Reading the interface between a nanobody and NlpE

A surface built mostly of beta strands, with amides and charges scattered among a few hydrophobic side chains, poses a chemical problem: a binder must cover the greasy patches while compensating each polar group it takes away from water. Here that surface belongs to the copper resistance protein NlpE from Pedobacter, and the binder is a nanobody. Every structure and binding effect below is computed, and none is measured.

Target sequence: MKKNFLLLFTVILCLFSCKKDSPDDPLSGVVFNKEGVLRVECNQCVINYTISDQKANAAINSGSKDLSFTYLDGAQLKTQLLSKEDQTIRMMVIDASGKIISNELKDLNQGQIEENTFNIKGN

Starting nanobody: QVQLQESGGGLVQAGGSLRLSCAASGNVNTFSIDGWYRQAPGKEREFVAAILPVGEGYYADSVKGRFTISRDNAKNTVYLQMNSLKPEDTAVYYCASDGTTYWGQGTQVTVSS

Backbone model:
């Protein structure tokens, strides 16, 4: 009985020592994707973007478009914006907490591609 | 880490056709906007055509209806079919890949009257 108690106590200590995650966190090991927004304002443009394993493009034909993406902290959002005419464009990147990562106006000529890489850090 | 090689340029009479090829090698981005640009002597480089990842093409007004951009993803090659060529199409033609991140060395197109 005392030997089995000592062995059980040793196993309990090993379990505490071998755990990578906090034992008092009921969500230990659960990863929640965050949602960010890429907002593009232009008269005539196309946006092509990638983040993690997501790939998407969209046409904007006057006004603005909000494009959502999911990410884990430290992800890189890569964008390619093709301007279809001489125009001013606005591109905004907003993280899951509502923090504005970027908000820039740029003058682009027809056929010009504006390329960006954004590192999206956690809160 | 991407190399682009243009080919298919040359001398052609006005009204003729050429097909340019842009072969990509290395760590090719298969989800990118790719394109063709050109530069005539004494002029700035100008946009000719772009191709979206889904295969839709977009063209400068000066070439619309005469030029067609296409892509063969199996060969990592972008093409520019140039029909009804005019002397004003004479230029060095450059391909660009992954937006404008990578550029080829250029291929000369000369259109004689």
């Amino acid at each position: 009985m005392k030997k089995n108690f000592l062995l059980l106590f040793t196993v309990i200590l090993c379990l505490f020592s071998c755990k990578k995650d906090s034992p008092d966190d009921p969500l230990s090991g659960v990863v929640f994707n965050k949602e960010g927004v890429l907002r593009v304002e232009c008269n005539q443009c196309v946006i092509n973007y990638t983040i993690s394993d997501q790939k998407a493009n969209a046409a904007i034909n006057s006004g603005s478009k909000d494009l959502s993406f999911t990410y884990l902290d430290g992800a890189q959002l890569k964008t390619q914006l093709l301007s279809k005419e001489d125009q001013t464009i606005r591109m905004m990147v907003i993280d899951a907490s509502g923090k504005i990562i970027s908000n820039e106006l740029k003058d682009l000529n027809q056929g010009q591609i504006e390329e960006n890489t954004f590192n999206i850090k956690g809160n | 880490q991407v190399q682009l090689q243009e080919s298919g340029g040359g001398l052609v009479q006005a009204g003729g056709s050429l097909r340019l090829s842009c072969a990509a090698s290395g760590n090719v981005n298969t989800f990118s906007i790719d394109g063709w640009y050109r530069q005539a002597p004494g002029k700035e480089r100008e946009f000719v055509a772009a191709i979206l990842p889904v295969g839709e093409g977009y063209y400068a007004d000066s070439v619309k209806g005469r030029f067609t951009i296409s892509r063969d993803n199996a060969k990592n090659t972008v093409y520019l079919q140039m029909n009804s060529l005019k002397p004003e199409d004479t230029a060095v033609y450059y391909c660009a890949s992954d937006g404008t991140t990578y550029w080829g060395q250029g291929t000369q197109v000369t259109v004689s009257s």

Numbering runs sequentially along each chain, without antibody conventions. Edits always concern the binder and are applied to the running best, initially the starting nanobody.

1. Ser32, in CDR1, only grazes target Asn48 and Gln80. Does S32G make the nanobody a weaker binder? Prediction: no, binding is about unchanged. Glycine grazes the same pair, suggesting that the hydroxyl contributes little here. The edit is not kept.

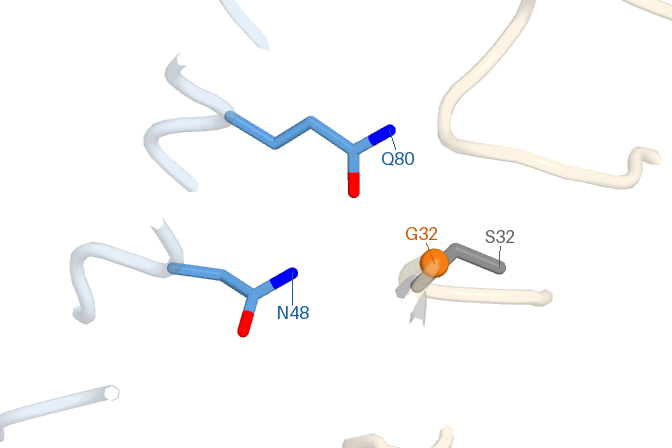
S32G beside target Asn48 and Gln80, with the old side chain gray, the new one orange and target residues blue. Dashes in these pictures mark polar contacts in a single prediction; the text counts only contacts that most of the models share.

2. Leu52 in CDR2 rests on target Val46, and Asp98 in CDR3 hydrogen-bonds to target Gln80. Does L52I with D98E impair binding? Prediction: yes, binding is impaired. Isoleucine still meets Val46, but the longer glutamate loses the Gln80 bond, the likelier culprit.

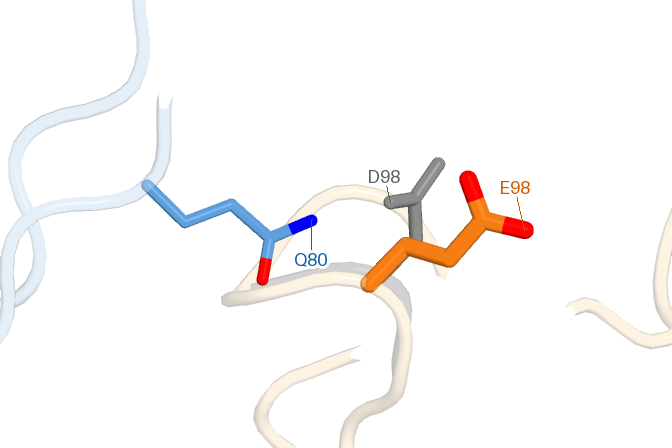
D98E near target Gln80.

3. Phe31 in CDR1 lies against target Asn48, Thr50, Lys55 and Ala56, while Thr100 in CDR3 touches target Ile113 and hydrogen-bonds to Glu115. Could you check whether F31E with T100Y gives the target a stronger partner? Prediction: no, a much weaker one. Glu31 forms a salt bridge with Lys55, and Tyr100 bonds to the target backbone, but these apparently cannot replace the ring's broad packing and the Glu115 bonds.

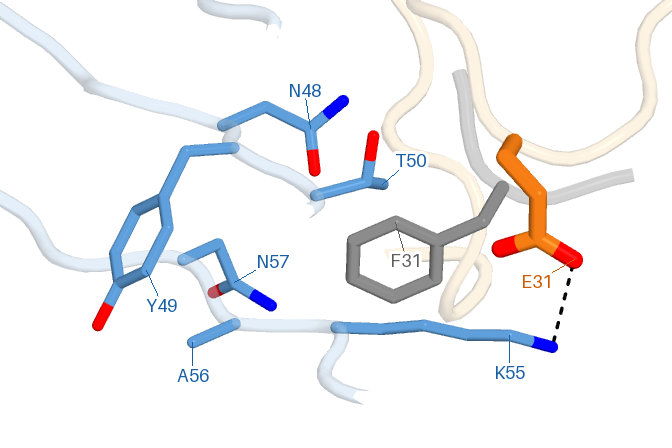
F31E among target Asn48, Thr50, Lys55 and Ala56.

4. Phe31 covers that same patch, and Val54 in CDR2 just brushes target Asn57. Is F31Y with V54E favourable or unfavourable for binding? Prediction: favourable, and this becomes the running best. Tyrosine retains most of the packing, and both new side chains hydrogen-bond to Asn57. Satisfying that amide probably helps, though the credit cannot be divided.

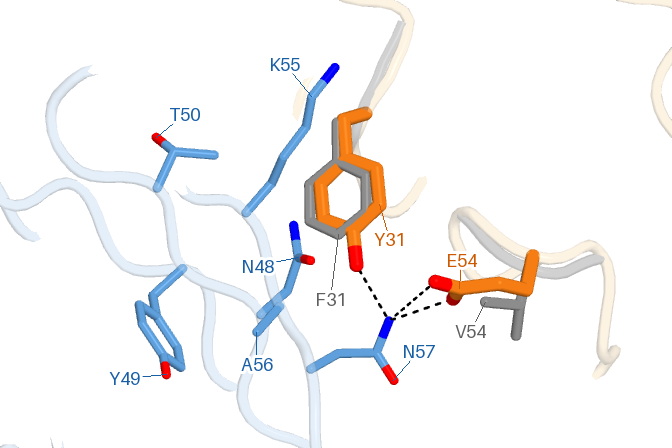
F31Y and V54E with target Asn48, Lys55, Ala56 and Asn57.

5. Tyr31 and Glu54 now both bond to target Asn57. What would you expect from Y31L with E54L? Prediction: much weaker binding. Both bonds vanish, and Leu31 packs only against target Lys55, so hydrophobicity alone seems insufficient.

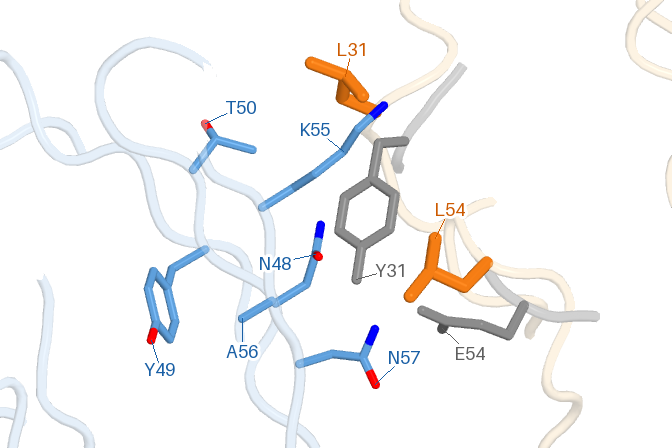
Y31L and E54L with target Asn48, Lys55 and Asn57.

6. In CDR3, Gly99 skims target Gln80, Ile113 and Glu115, and Thr100 hydrogen-bonds to Glu115. Does G99L with T100I make a weaker binder? Prediction: yes, far weaker. No reliable binding geometry emerges, so crowding the loop with greasy side chains is only a possible explanation.

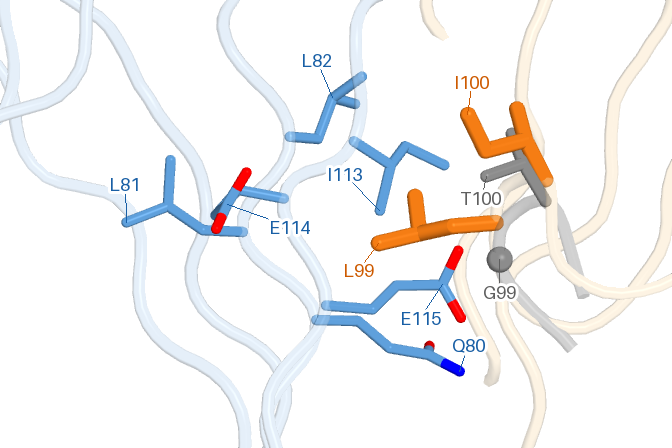
G99L and T100I laid onto the earlier pose, near target Gln80, Ile113 and Glu115.

7. Thr100 engages target Glu115 through both backbone and side chain. Does T100R impair binding? Prediction: yes, severely. Arginine might seem a natural partner for glutamate, yet the complex cannot be modelled with confidence. Perhaps the long, charged side chain does not fit.

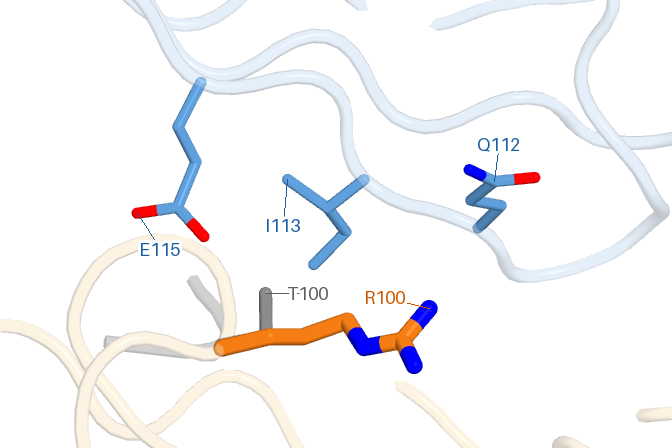
T100R laid onto the earlier pose, near target Gln112, Ile113 and Glu115.

8. Tyr31 bonds to target Asn57, and Thr100 to target Glu115. Would Y31F with T100L give the target a stronger partner? Prediction: no, a weaker one. Phe31 packs broadly and Leu100 meets target Ile113, but each edit removes a hydroxyl and its hydrogen bond, plausibly explaining the loss.

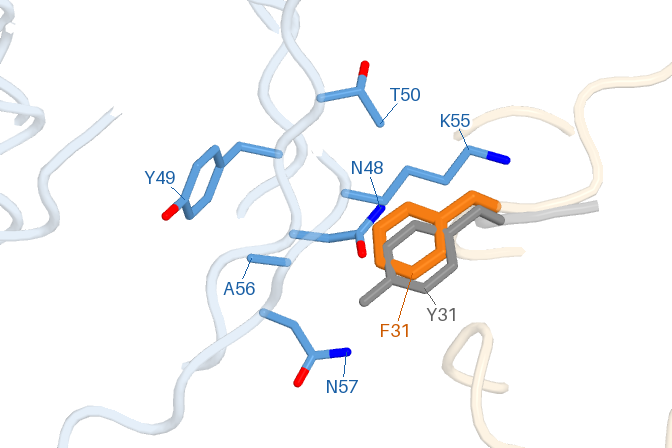
Y31F with target Asn48, Thr50, Lys55 and Asn57.

9. Ser32 sits loosely by target Asn48 and Gln80, while Thr100 holds target Glu115. Is S32T with T100S favourable or unfavourable? Prediction: neither; it looks neutral and is not kept. Ser100 nearly leaves Glu115, and other CDR3 hydrogen bonds go too. New packing by Thr32 and Ile33 against Gln80 may compensate.

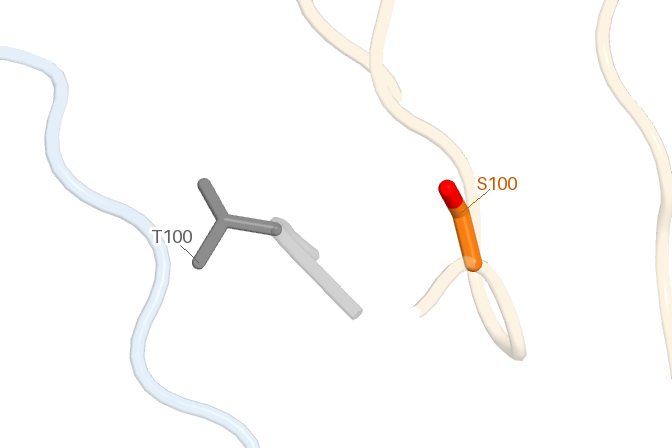
T100S, with the old binder laid onto the new pose and no target residue close enough to draw.

10. Ser32 still only grazes target Asn48 and Gln80. What would you expect from S32G now that Tyr31 and Glu54 are present? Prediction: weaker binding. The contacts look the same and do not explain it, but an edit's effect can depend on its background.

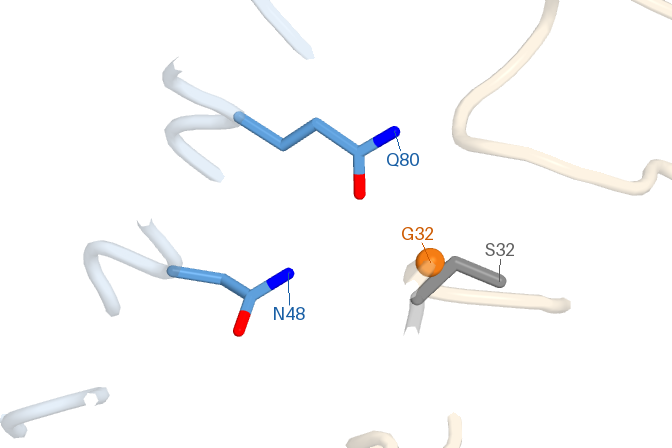
S32G beside target Asn48 and Gln80.

11. Ser32 lies near target Gln80, and Leu52 covers target Val46. Does S32E with L52T make a weaker binder? Prediction: yes, weaker. Glu32 finds no firm partner, and the smaller, more polar Thr52 scarcely reaches Val46, probably sacrificing useful hydrophobic contact.

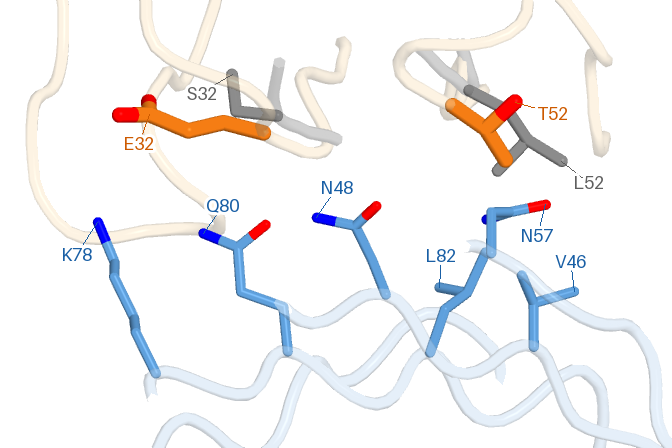
S32E and L52T with target Val46, Asn48, Asn57 and Gln80.

12. Gly99 has no side chain and only skims target Gln80, Ile113 and Glu115. Does G99N impair binding? Prediction: no, it improves binding and becomes the running best. Asn99 takes over hydrogen bonding to Glu115 from binder Thr100 and Thr101, and Thr100 now bonds to the backbone of Ile113. Binder Ile33 also gains packing on target Gln80 and Leu82, so the benefit may come from a wider resettling.

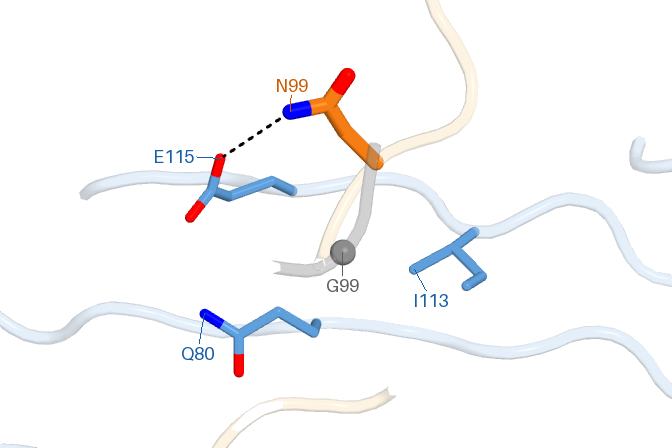
G99N with target Gln80, Ile113 and Glu115.

13. In CDR2, Leu52 and Tyr58 both touch target Val46, and Tyr58 also meets target Lys84. Could L52D with Y58F give the target a stronger partner? Prediction: no, a much weaker one. Asp52 turns to target Asn57, whose bond with Glu54 is lost, and Phe58 lies against target Lys84 and Gln110. Abandoning Val46 and disturbing the Asn57 bonds probably both hurt.

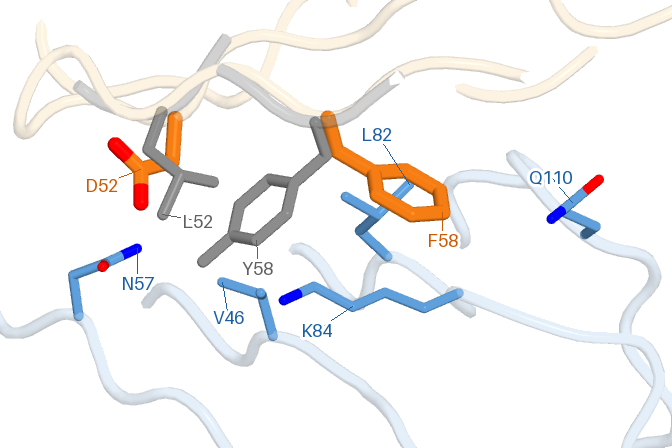
L52D and Y58F with target Val46, Asn57, Lys84 and Gln110.

14. Asp98 packs against target Gln80, close to the like-charged Glu115, to which Asn99 bonds. Is D98G with N99G favourable or unfavourable? Prediction: strongly unfavourable. Both glycines make only glancing contact, and Ile33 loses packing. The drop exceeds what simply undoing G99N should cost, suggesting that Asp98 helps despite its charge.

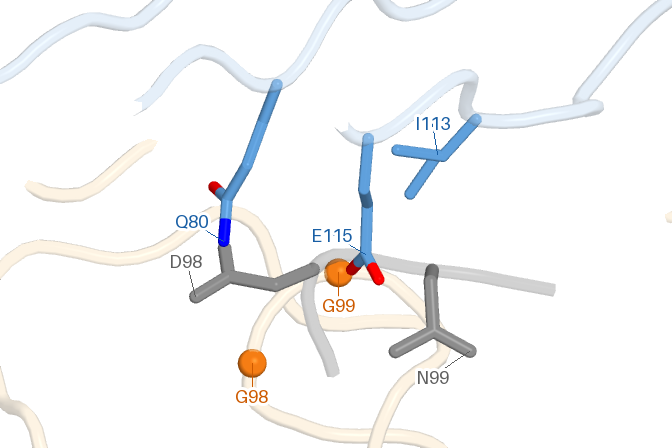
D98G and N99G with target Gln80, Ile113 and Glu115.

15. Glu54 bonds to target Asn57, while Thr100 nestles against target Gln112 and Ile113, bonding to the latter's backbone. What would you expect from E54S with T100N? Prediction: much weaker binding. Serine seems too short for Asn57, and Tyr31 loses its bond there too. Asn100 still touches Ile113, but without the backbone bonds. Either edit could be responsible.

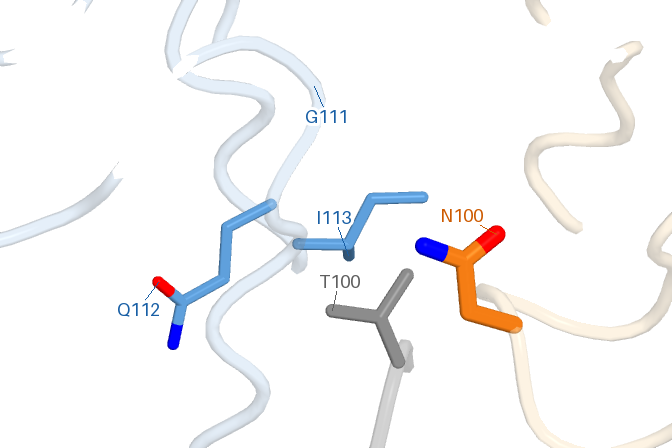
T100N beside target Gly111, Gln112 and Ile113.

16. Tyr31 spans target Asn48, Thr50, Lys55 and Ala56 and, like Glu54, bonds to Asn57. Does Y31I with E54T make a weaker binder? Prediction: yes, far weaker. Ile31 packs only on Thr50 and Lys55, and neither newcomer bonds to Asn57. These short, branched side chains apparently lack the reach.

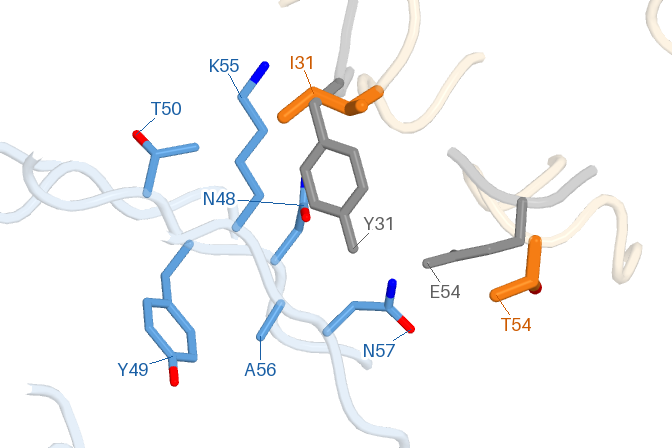
Y31I and E54T with target Thr50, Lys55 and Asn57.

17. Tyr31 bonds to target Asn57, and Asn99 to target Glu115. Does Y31F with N99G impair binding? Prediction: yes, binding is impaired. Phe31 preserves the packing but cannot bond to Asn57, and Thr100 returns to Glu115, giving up its backbone pairing with target Ile113. Both reversals may contribute.

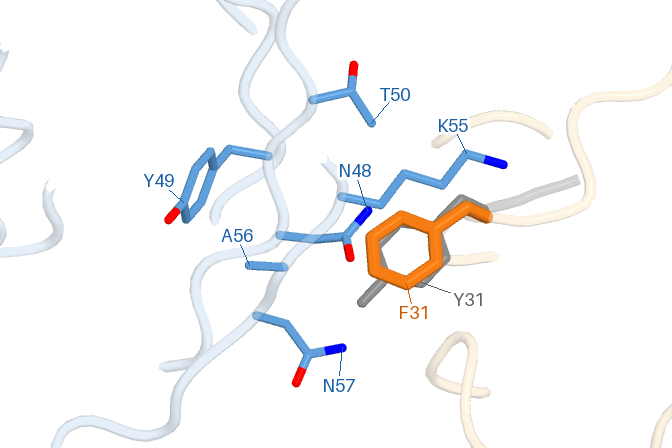
Y31F with target Asn48, Lys55, Ala56 and Asn57.

The best design overall is variant 12, carrying F31Y, V54E and G99N. It is predicted to bind far better than the starting nanobody, with a confidently modelled interface.

Final nanobody: QVQLQESGGGLVQAGGSLRLSCAASGNVNTYSIDGWYRQAPGKEREFVAAILPEGEGYYADSVKGRFTISRDNAKNTVYLQMNSLKPEDTAVYYCASDNTTYWGQGTQVTVSS

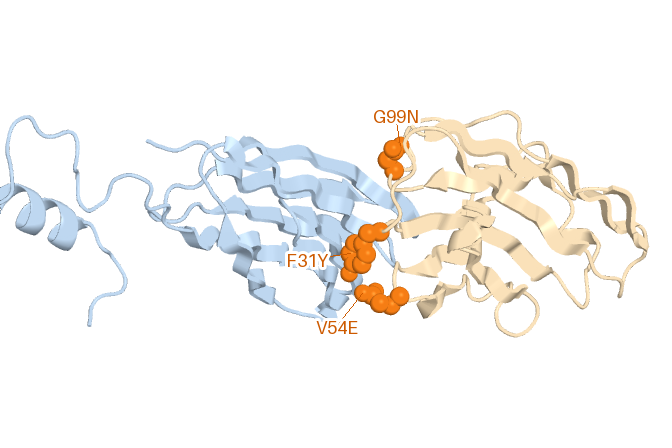
The final complex, with the target pale blue, the binder pale orange and side chains that differ from the start as orange spheres.

What does this target want? The predictions favor an aromatic ring at binder position 31, preferably tyrosine, covering target Asn48, Thr50, Lys55 and Ala56, with Glu54 joining it in bonding to target Asn57. They favor leucine at 52 over target Val46 and, in CDR3, Asp98 against target Gln80, Asn99 bonding to target Glu115, and a compact Thr100 along the backbone of target Ile113. Binder Ile33, Tyr37, Phe47 and Ala50, never edited, supply further packing, as does Tyr58.

The predictions disfavor non-aromatic residues at 31, short or greasy ones at 54, polar ones at 52, bulky ones at 100, and stripping 98 and 99 down to glycine. Most of these lessons come from paired edits, so they are firmer for the combinations than for any single position.